Q: How can a small helical protein grip a site where nonpolar side chains lie among hydroxyls, an acidic group and exposed backbone? The target is a 2Fe-2S ferredoxin from Pleurocapsales.

Target sequence: MNNTVLVCQNLSCQSCGSAQVLKAFQAYSISDTTIVGSGCLGQCGNGPMVLILPQEIWYNKVSPDEVKILVEQHLLKGQPVKSMLYRVKHPNLQ

Starting design, a 90-residue minibinder: SEEELSKEMKELADEAIESALEEVEEEVKRMKNIEEVQEVIAKAFIKVIKKVTEKVGGKNVPKVANYVVAKFTEKAADIIEEWKKKNENQ

Structure prediction before any mutation:
């Protein structure tokens, strides 16, 4: 399955470290996955924001240290990291 | 440029961007706050990049995704500025 990982690089997200988050994703070599620095995802103030397509799974306040678990669990194993989910977009996921 | 995208992929992306932003331009006319405008624009961006990256597939996905980000952001900024001129001084 092809994943597109959007890491918000809007100014508010960059002030919270999203450039380092983008670099952390880019350090991995992940088959069938594209890492993209994106513009505003409409959720300013909750950054760093990460959105994984095509399933549209949202993560908020992502730190560079948390990128490893997103790669290993979500991107490689297909298991969204429930503790990191952005509740505004995923109020009913467990 | 020759290293970015084929003419066909660029045209595909441009058509998707223009179609989505025409809808955004109409929708934002009814909006009274910047948060609503930003959300509509973000939804349009996500729709476009999802559609275009799925259509091109393969090794061209990174280049077309970067093209979409740059071009969509440029055009969306114009929409936001026009909306602000009409709404934040009233």
């Amino acid at each position: 399955m092809n994943n597109t990982v959007l890491v918000c690089q809007n100014l508010s997200c960059q002030s919270c470290g999203s450039a380092q988050v983008l670099k952390a994703f880019q350090a991995y070599s992940i088959s069938d996955t594209t890492i993209v620095g994106s513009g505003c995802l409409g959720q300013c103030g909750n950054g760093p924001m990460v959105l994984i397509l095509p399933q549209e799974i949202w993560y908020n306040k992502v730190s560079p240290d948390e990128v490893k678990i997103l790669v290993e669990q979500h991107l490689l194993k297909g298991q969204p990291v429930k503790s990191m989910l952005y509740r505004v977009k995923h109020p009913n996921l467990q | 440029s020759e290293e970015e995208l084929s003419k066909e992929m660029k045209e595909l992306a441009d058509e998707a961007i223009e179609s989505a932003l025409e809808e955004v331009e109409e929708e934002v006319k009814r909006m009274k706050n910047i948060e609503e405008v930003q959300e509509v624009i973000a939804k349009a961006f996500i729709k476009v990049i999802k559609k275009v990256t799925e259509k091109v597939g393969g090794k061209n996905v990174p280049k077309v995704a970067n093209y979409v980000v740059a071009k969509f952001t440029e055009k969306a900024a114009d929409i936001i500025e026009e909306w602000k001129k009409k709404n934040e001084n009233q």

A: It has to cover the nonpolar surface without stranding polar groups away from water. The binder starts with its second and third helices against the target's strands and nearby loops. All structures here, and all verdicts on binding, are computed rather than measured.

Q: How does F45P/K50R/E54L affect affinity?

A: Predicted affinity falls sharply, and no reliable pose emerges. In helix 2, the binder's Phe45 rests on target Ser38 and Leu41, while its Lys50 pairs with target Glu56 and hydrogen-bonds to the Pro54 backbone. Proline removes the aromatic ring and may distort the helix, though the other mutations could contribute.

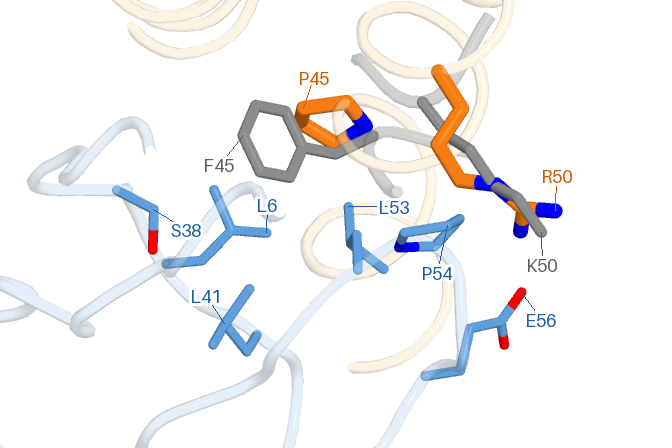
K50R and F45P, overlaid on the earlier pose near target Ser38, Leu41, Pro54 and Glu56, with old side chains gray, new ones orange and target residues blue. These views use one predicted model apiece and draw its polar contacts as dashes; the text goes by what most predictions agree on, which may be fewer bonds.

Q: I'm tempted to drop A65L. Would I miss a better binder?

A: No, predicted binding is about the same. In helix 3, the binder's Ala65 touches target Val36, and leucine also reaches Thr4 and Thr34. Binder helix 2 gains contact with target Leu53 but loses Leu6. The starting design stays.

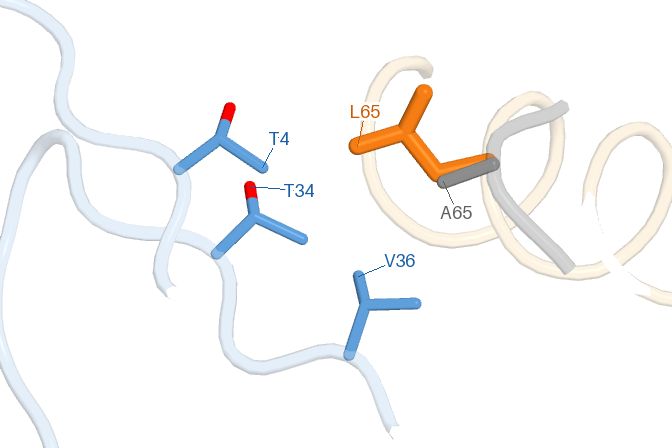
A65L beside target Thr4, Thr34 and Val36.

Q: Would T73D make the binder worse or better?

A: Better, by prediction, so it becomes the current lead. The binder's Thr73 in helix 3 has no consistent target contact, and aspartate only grazes target Gly39, too little to explain the gain.

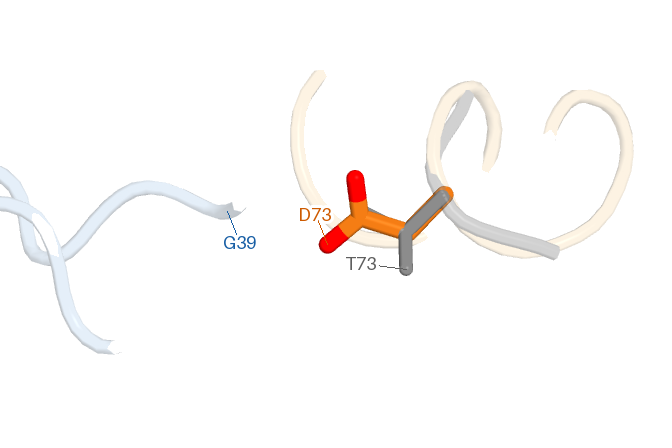
T73D near target Gly39.

Q: How does E39R/I46Y/V61I bind compared with the current lead?

A: Far more weakly in the prediction, with no dependable pose. The binder's Ile46 sits against target Leu51 and Trp58, where a bulky tyrosine may not fit. However, the variant also reverses a binder charge near target Gly42 and Lys89 and enlarges binder Val61 beside target Thr34, so the cause is uncertain.

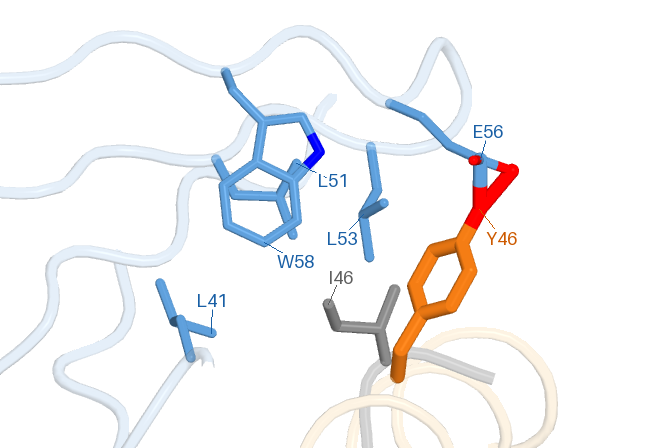
I46Y among target Leu41, Leu51, Glu56 and Trp58.

Q: Does A42K/P62A/D73F show enhanced affinity?

A: No, computed affinity is greatly diminished, and the pose is unresolved. The binder's small Ala42 lies against target Leu41, plausibly a poor place for a long, charged lysine. Binder Pro62, which touches target Thr34, and the recently added Asp73 are replaced too.

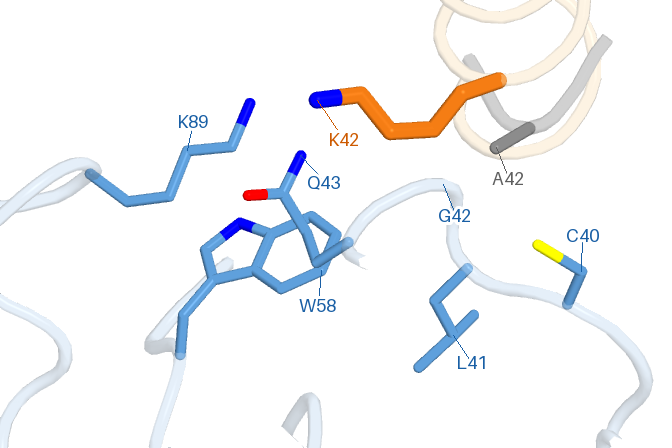
A42K near target Leu41, Gln43, Trp58 and Lys89.

Q: What does E15N/E35Q/I49M do to affinity?

A: Predicted affinity increases, and all three mutations carry forward. In helix 2, the binder's Met49 keeps isoleucine's contact with target Leu6 and adds Leu53, perhaps because its flexible chain reaches farther. Binder Asn15 and Gln35 make no lasting contact but remove negative charge, so the credit cannot be assigned.

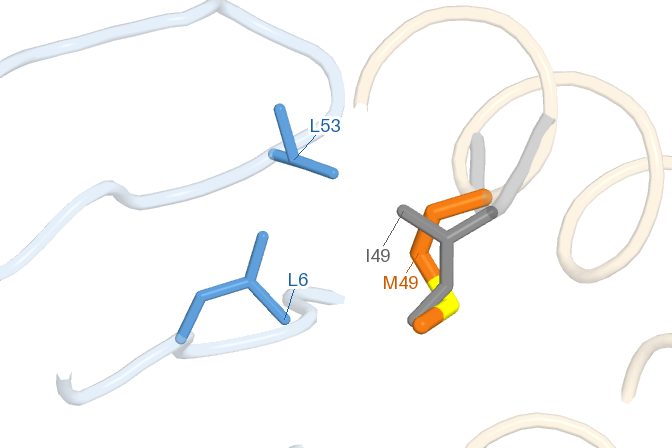
I49M with target Leu6 and Leu53.

Q: Would skipping N66Q mean missing a better binder?

A: No, it is predicted to bind about equally, and the current lead stands. The binder's Asn66 in helix 3 brushes target Val36, whereas glutamine has no steady partner. Binder Gln35 gains a hydrogen bond to the target's Gly42 backbone, without evident benefit.

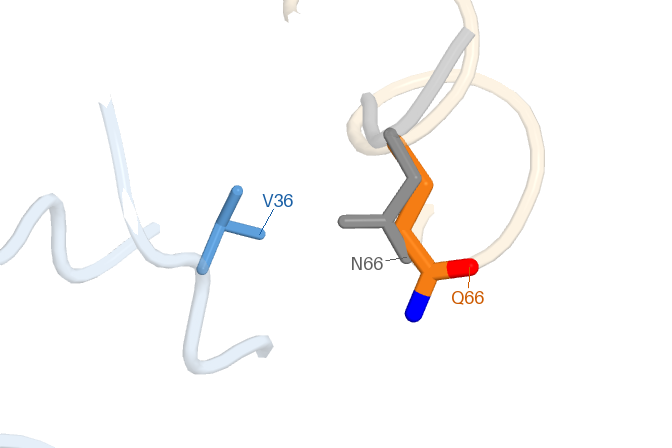
N66Q near target Val36.

Q: Hypothetically, is I46L/K50E/D73L worse or better?

A: Much worse, as modelled, with no trustworthy pose. Glutamate at binder position 50 would face target Glu56, trading a salt bridge for likely repulsion, and cannot donate lysine's hydrogen bond to the Pro54 backbone. Reshaping binder Ile46 against target Leu51 and Trp58, or losing binder Asp73, may add to the cost.

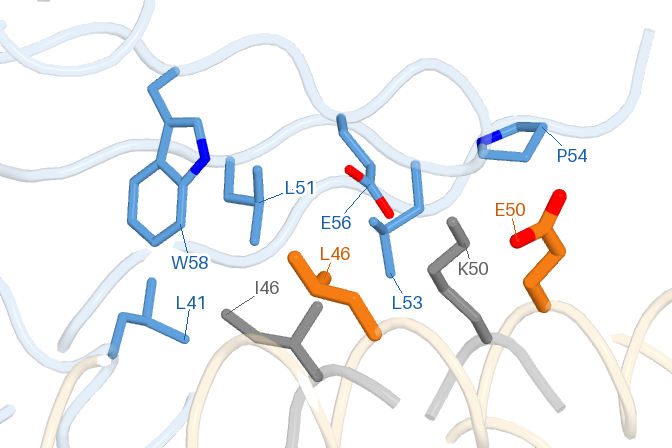
I46L and K50E facing target Leu51, Pro54, Glu56 and Trp58.

Q: Describe how T53M/V61L/A65L compares with the current lead.

A: It is predicted to bind more tightly and takes over as the current lead. The binder's Thr53 in helix 2 only skims target Thr4, while methionine settles against Thr4, Leu53 and Pro54. Binder Leu65 covers target Thr4 and Thr34, although binder Leu61 touches Thr34 less than valine does and Met49 eases off target Leu53. Since A65L alone was neutral earlier, Met53 or the combination may be responsible.

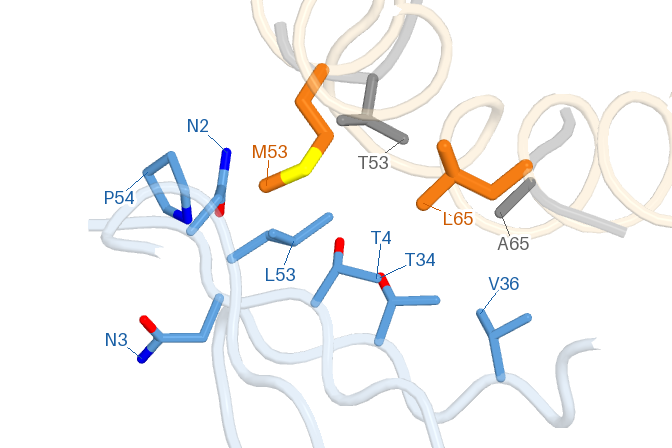
T53M and A65L around target Thr4, Thr34, Leu53 and Pro54.

Q: Is affinity enhanced in M53W/L61Q/L65Q?

A: No, predicted affinity drops steeply. The binder's new glutamines hydrogen-bond to target Asn2 and Thr4, but position 65 leaves target Thr34, and binder Trp53 gives up target Thr4 and Leu53 for Asn2. Binder Lys50 also loses its hold on target Pro54. Exposed hydrogen bonds compete with water and probably cannot repay the lost packing.

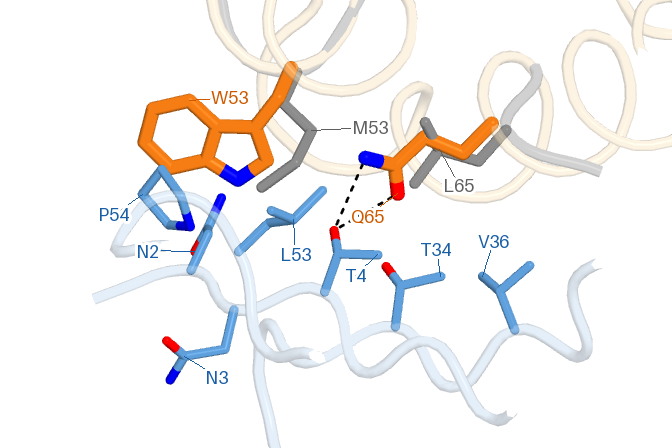
M53W and L65Q near target Asn2, Thr4, Thr34 and Pro54.

Q: Evaluate the effect of I46V/M53I/L61H.

A: Computed affinity decreases. The binder's Val46 keeps the same target partners as isoleucine, and its His61 still just grazes target Thr34. Binder Ile53, shorter than methionine, misses target Pro54, and binder Lys50 loses its backbone hydrogen bond there, which may explain the decline.

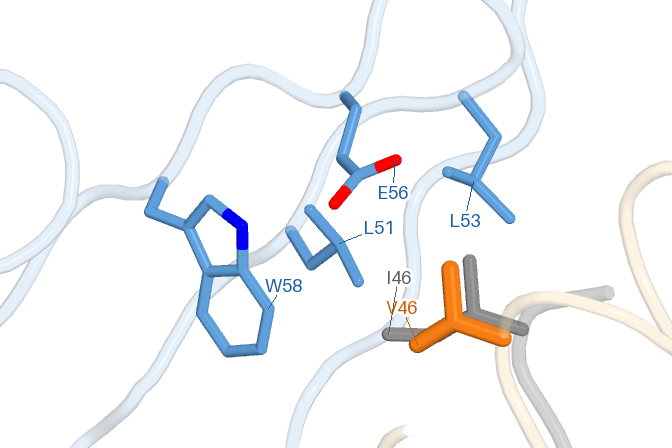
I46V against target Leu51, Glu56 and Trp58.

Q: If I leave out A42Q/M53H/D73S, do I lose a better binder?

A: No, predicted binding declines greatly. The binder's Gln42 leaves target Leu41 for Trp58 and a hydrogen bond to Lys89. Its His53 hydrogen-bonds to target Asn2 and Thr4 but abandons Leu53 and Pro54, while its Ser73 skims target Gly39 as aspartate does. Binder Gln35 and Lys50 lose their bonds to the target backbone. The new polar contacts seem a poor exchange.

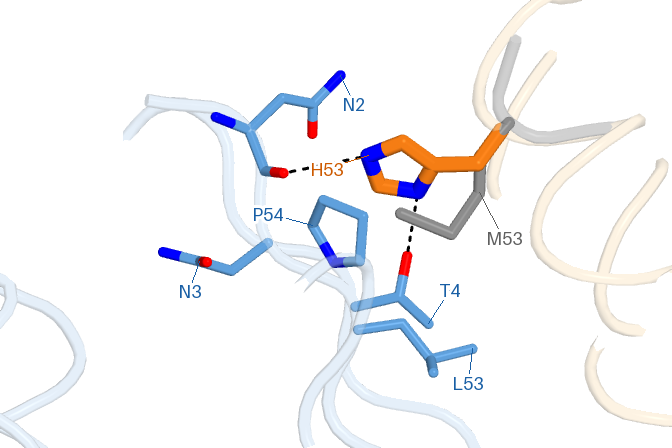
M53H beside target Asn2, Asn3, Thr4 and Pro54.

Q: Would Q35Y/F45D/I46D help or hurt?

A: It hurts badly in the prediction, leaving no credible pose. Aspartates replace the binder's Phe45 and Ile46, putting charge against target Leu41, Leu51 and Trp58 and near acidic Glu56, which is probably costly. The binder's Gln35, bonded to the target's Gly42 backbone, goes as well.

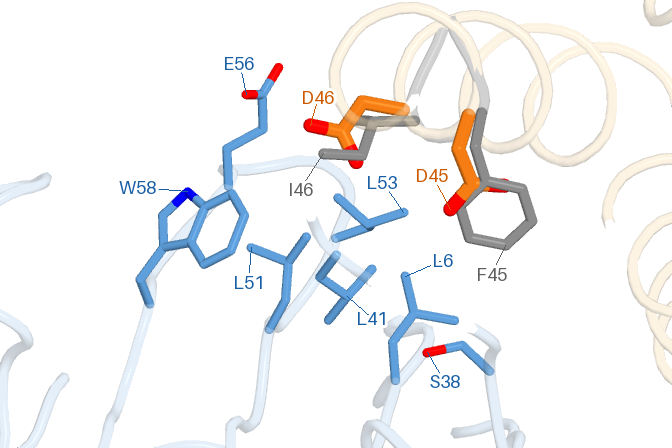
F45D and I46D, overlaid on the earlier pose near target Leu41, Leu51, Glu56 and Trp58.

Q: How does F45L/M49I/V69F bind relative to the current lead?

A: More weakly, by prediction. The binder's Leu45 loses phenylalanine's packing on target Ser38 and Leu41, and only brushes Cys40. Binder Ile49 meets target Leu6 and Leu53, and binder Phe69 covers target Val36 through Ser38, but binder Leu65 loses target Thr4 and Thr34. A ring at 69 apparently does not make up for these losses.

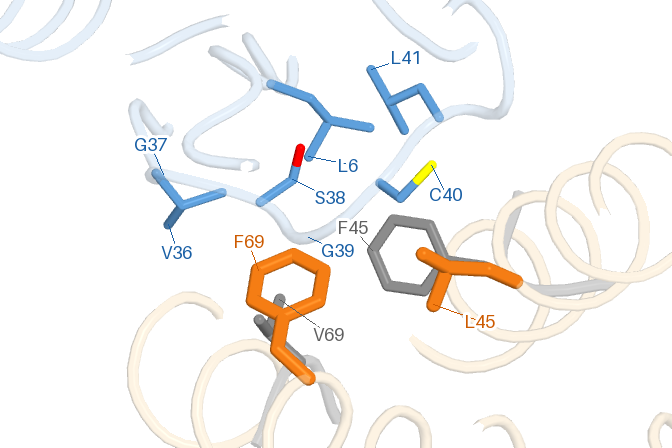
V69F and F45L along target Val36, Gly37, Ser38, Cys40 and Leu41.

Q: Does A42L/F45P/L65M improve affinity?

A: No, modelled affinity is far lower. The binder's Pro45 makes no stable target contact, and its Leu42 slips from target Leu41 toward Gly42 and Gln43, so both lose Leu41. Binder Met65 keeps target Thr4 but not Thr34. Uncovering Leu41 is a plausible cause, as is proline's strain on the helix.

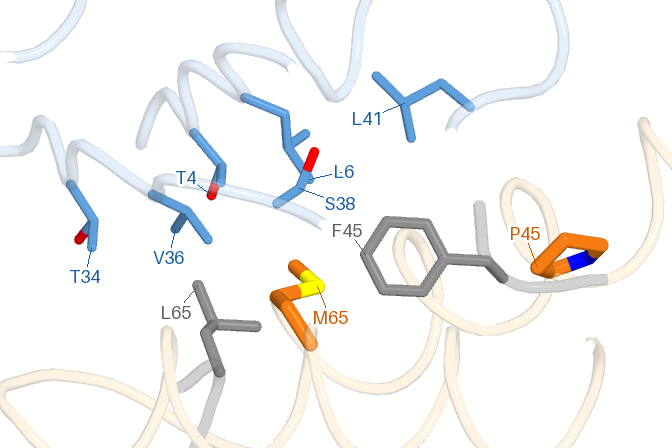
L65M and F45P near target Thr4, Thr34, Ser38 and Leu41.

Q: What is the effect of N33S?

A: There is no discernible effect on predicted affinity, so it is not adopted. Position 33 lies in a binder loop, where neither small polar side chain engages the target.

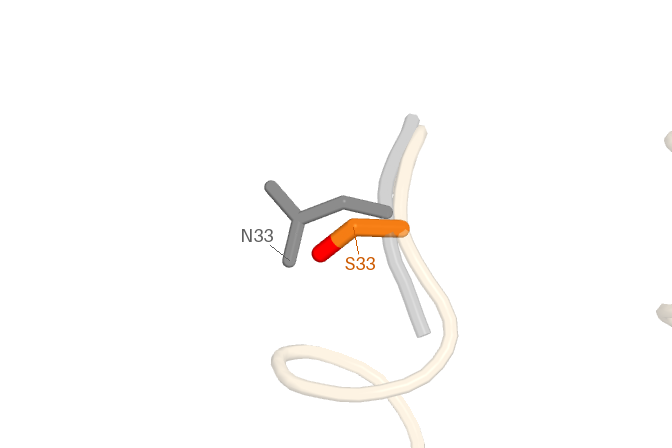
N33S, with no target residue close enough to draw.

Q: I might drop K51I. Would I be passing up a better binder?

A: No, computed binding is about the same, and the current lead remains. Although it neighbours the binder's Lys50 in helix 2, position 51 makes no regular target contact as lysine or isoleucine.

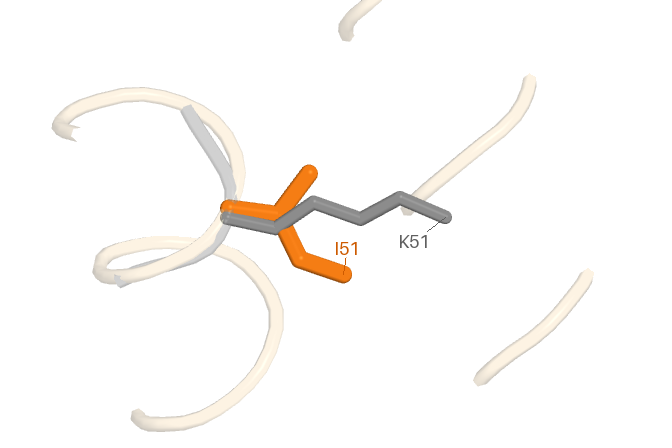
K51I, with no target residue in range.

Q: Would V28I make binding worse or better?

A: Neither, as predicted. The binder's Val28 is in helix 1, and the extra carbon brings it no target contact.

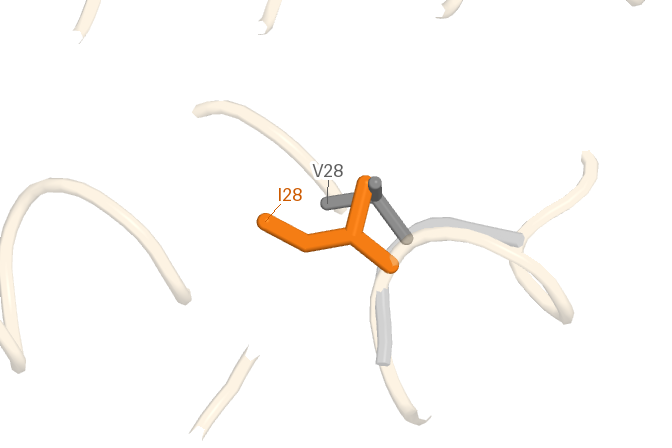
V28I, with no target residue nearby.

Q: Which design comes out best overall?

A: The one carrying E15N/E35Q/I49M/T53M/V61L/A65L/T73D. It is predicted to bind far better than the start, with a confidently modelled interface.

Final sequence: SEEELSKEMKELADNAIESALEEVEEEVKRMKNIQEVQEVIAKAFIKVMKKVMEKVGGKNLPKVLNYVVAKFDEKAADIIEEWKKKNENQ

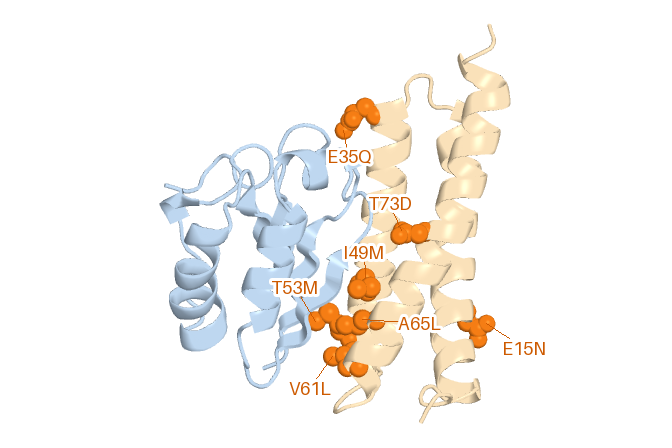
The final complex, with the target pale blue, the binder pale orange and side chains that differ from the start as orange spheres.

Q: What does this target want from a binder?

A: The predictions favor a nonpolar face on binder helix 2: small Ala42 and aromatic Phe45 over target Leu41, branched Ile46 on target Leu51 and Trp58, and flexible Met53 across target Thr4, Leu53 and Pro54. Binder Lys50 supplies a positive charge for target Glu56 and a donor for the Pro54 backbone, and binder Gln35 bonds to the target's Gly42 backbone. From helix 3, binder Pro62 and Leu65 cover target Thr34, with leucine also reaching Thr4. Binder Asp73 is favored for unclear reasons.

The predictions disfavor variants with proline in helix 2, acidic residues at binder positions 45, 46 or 50, bulk at 42, or hydrogen bonds gained at the expense of nonpolar packing. Those warnings come from combined mutations, so each position's share remains an inference.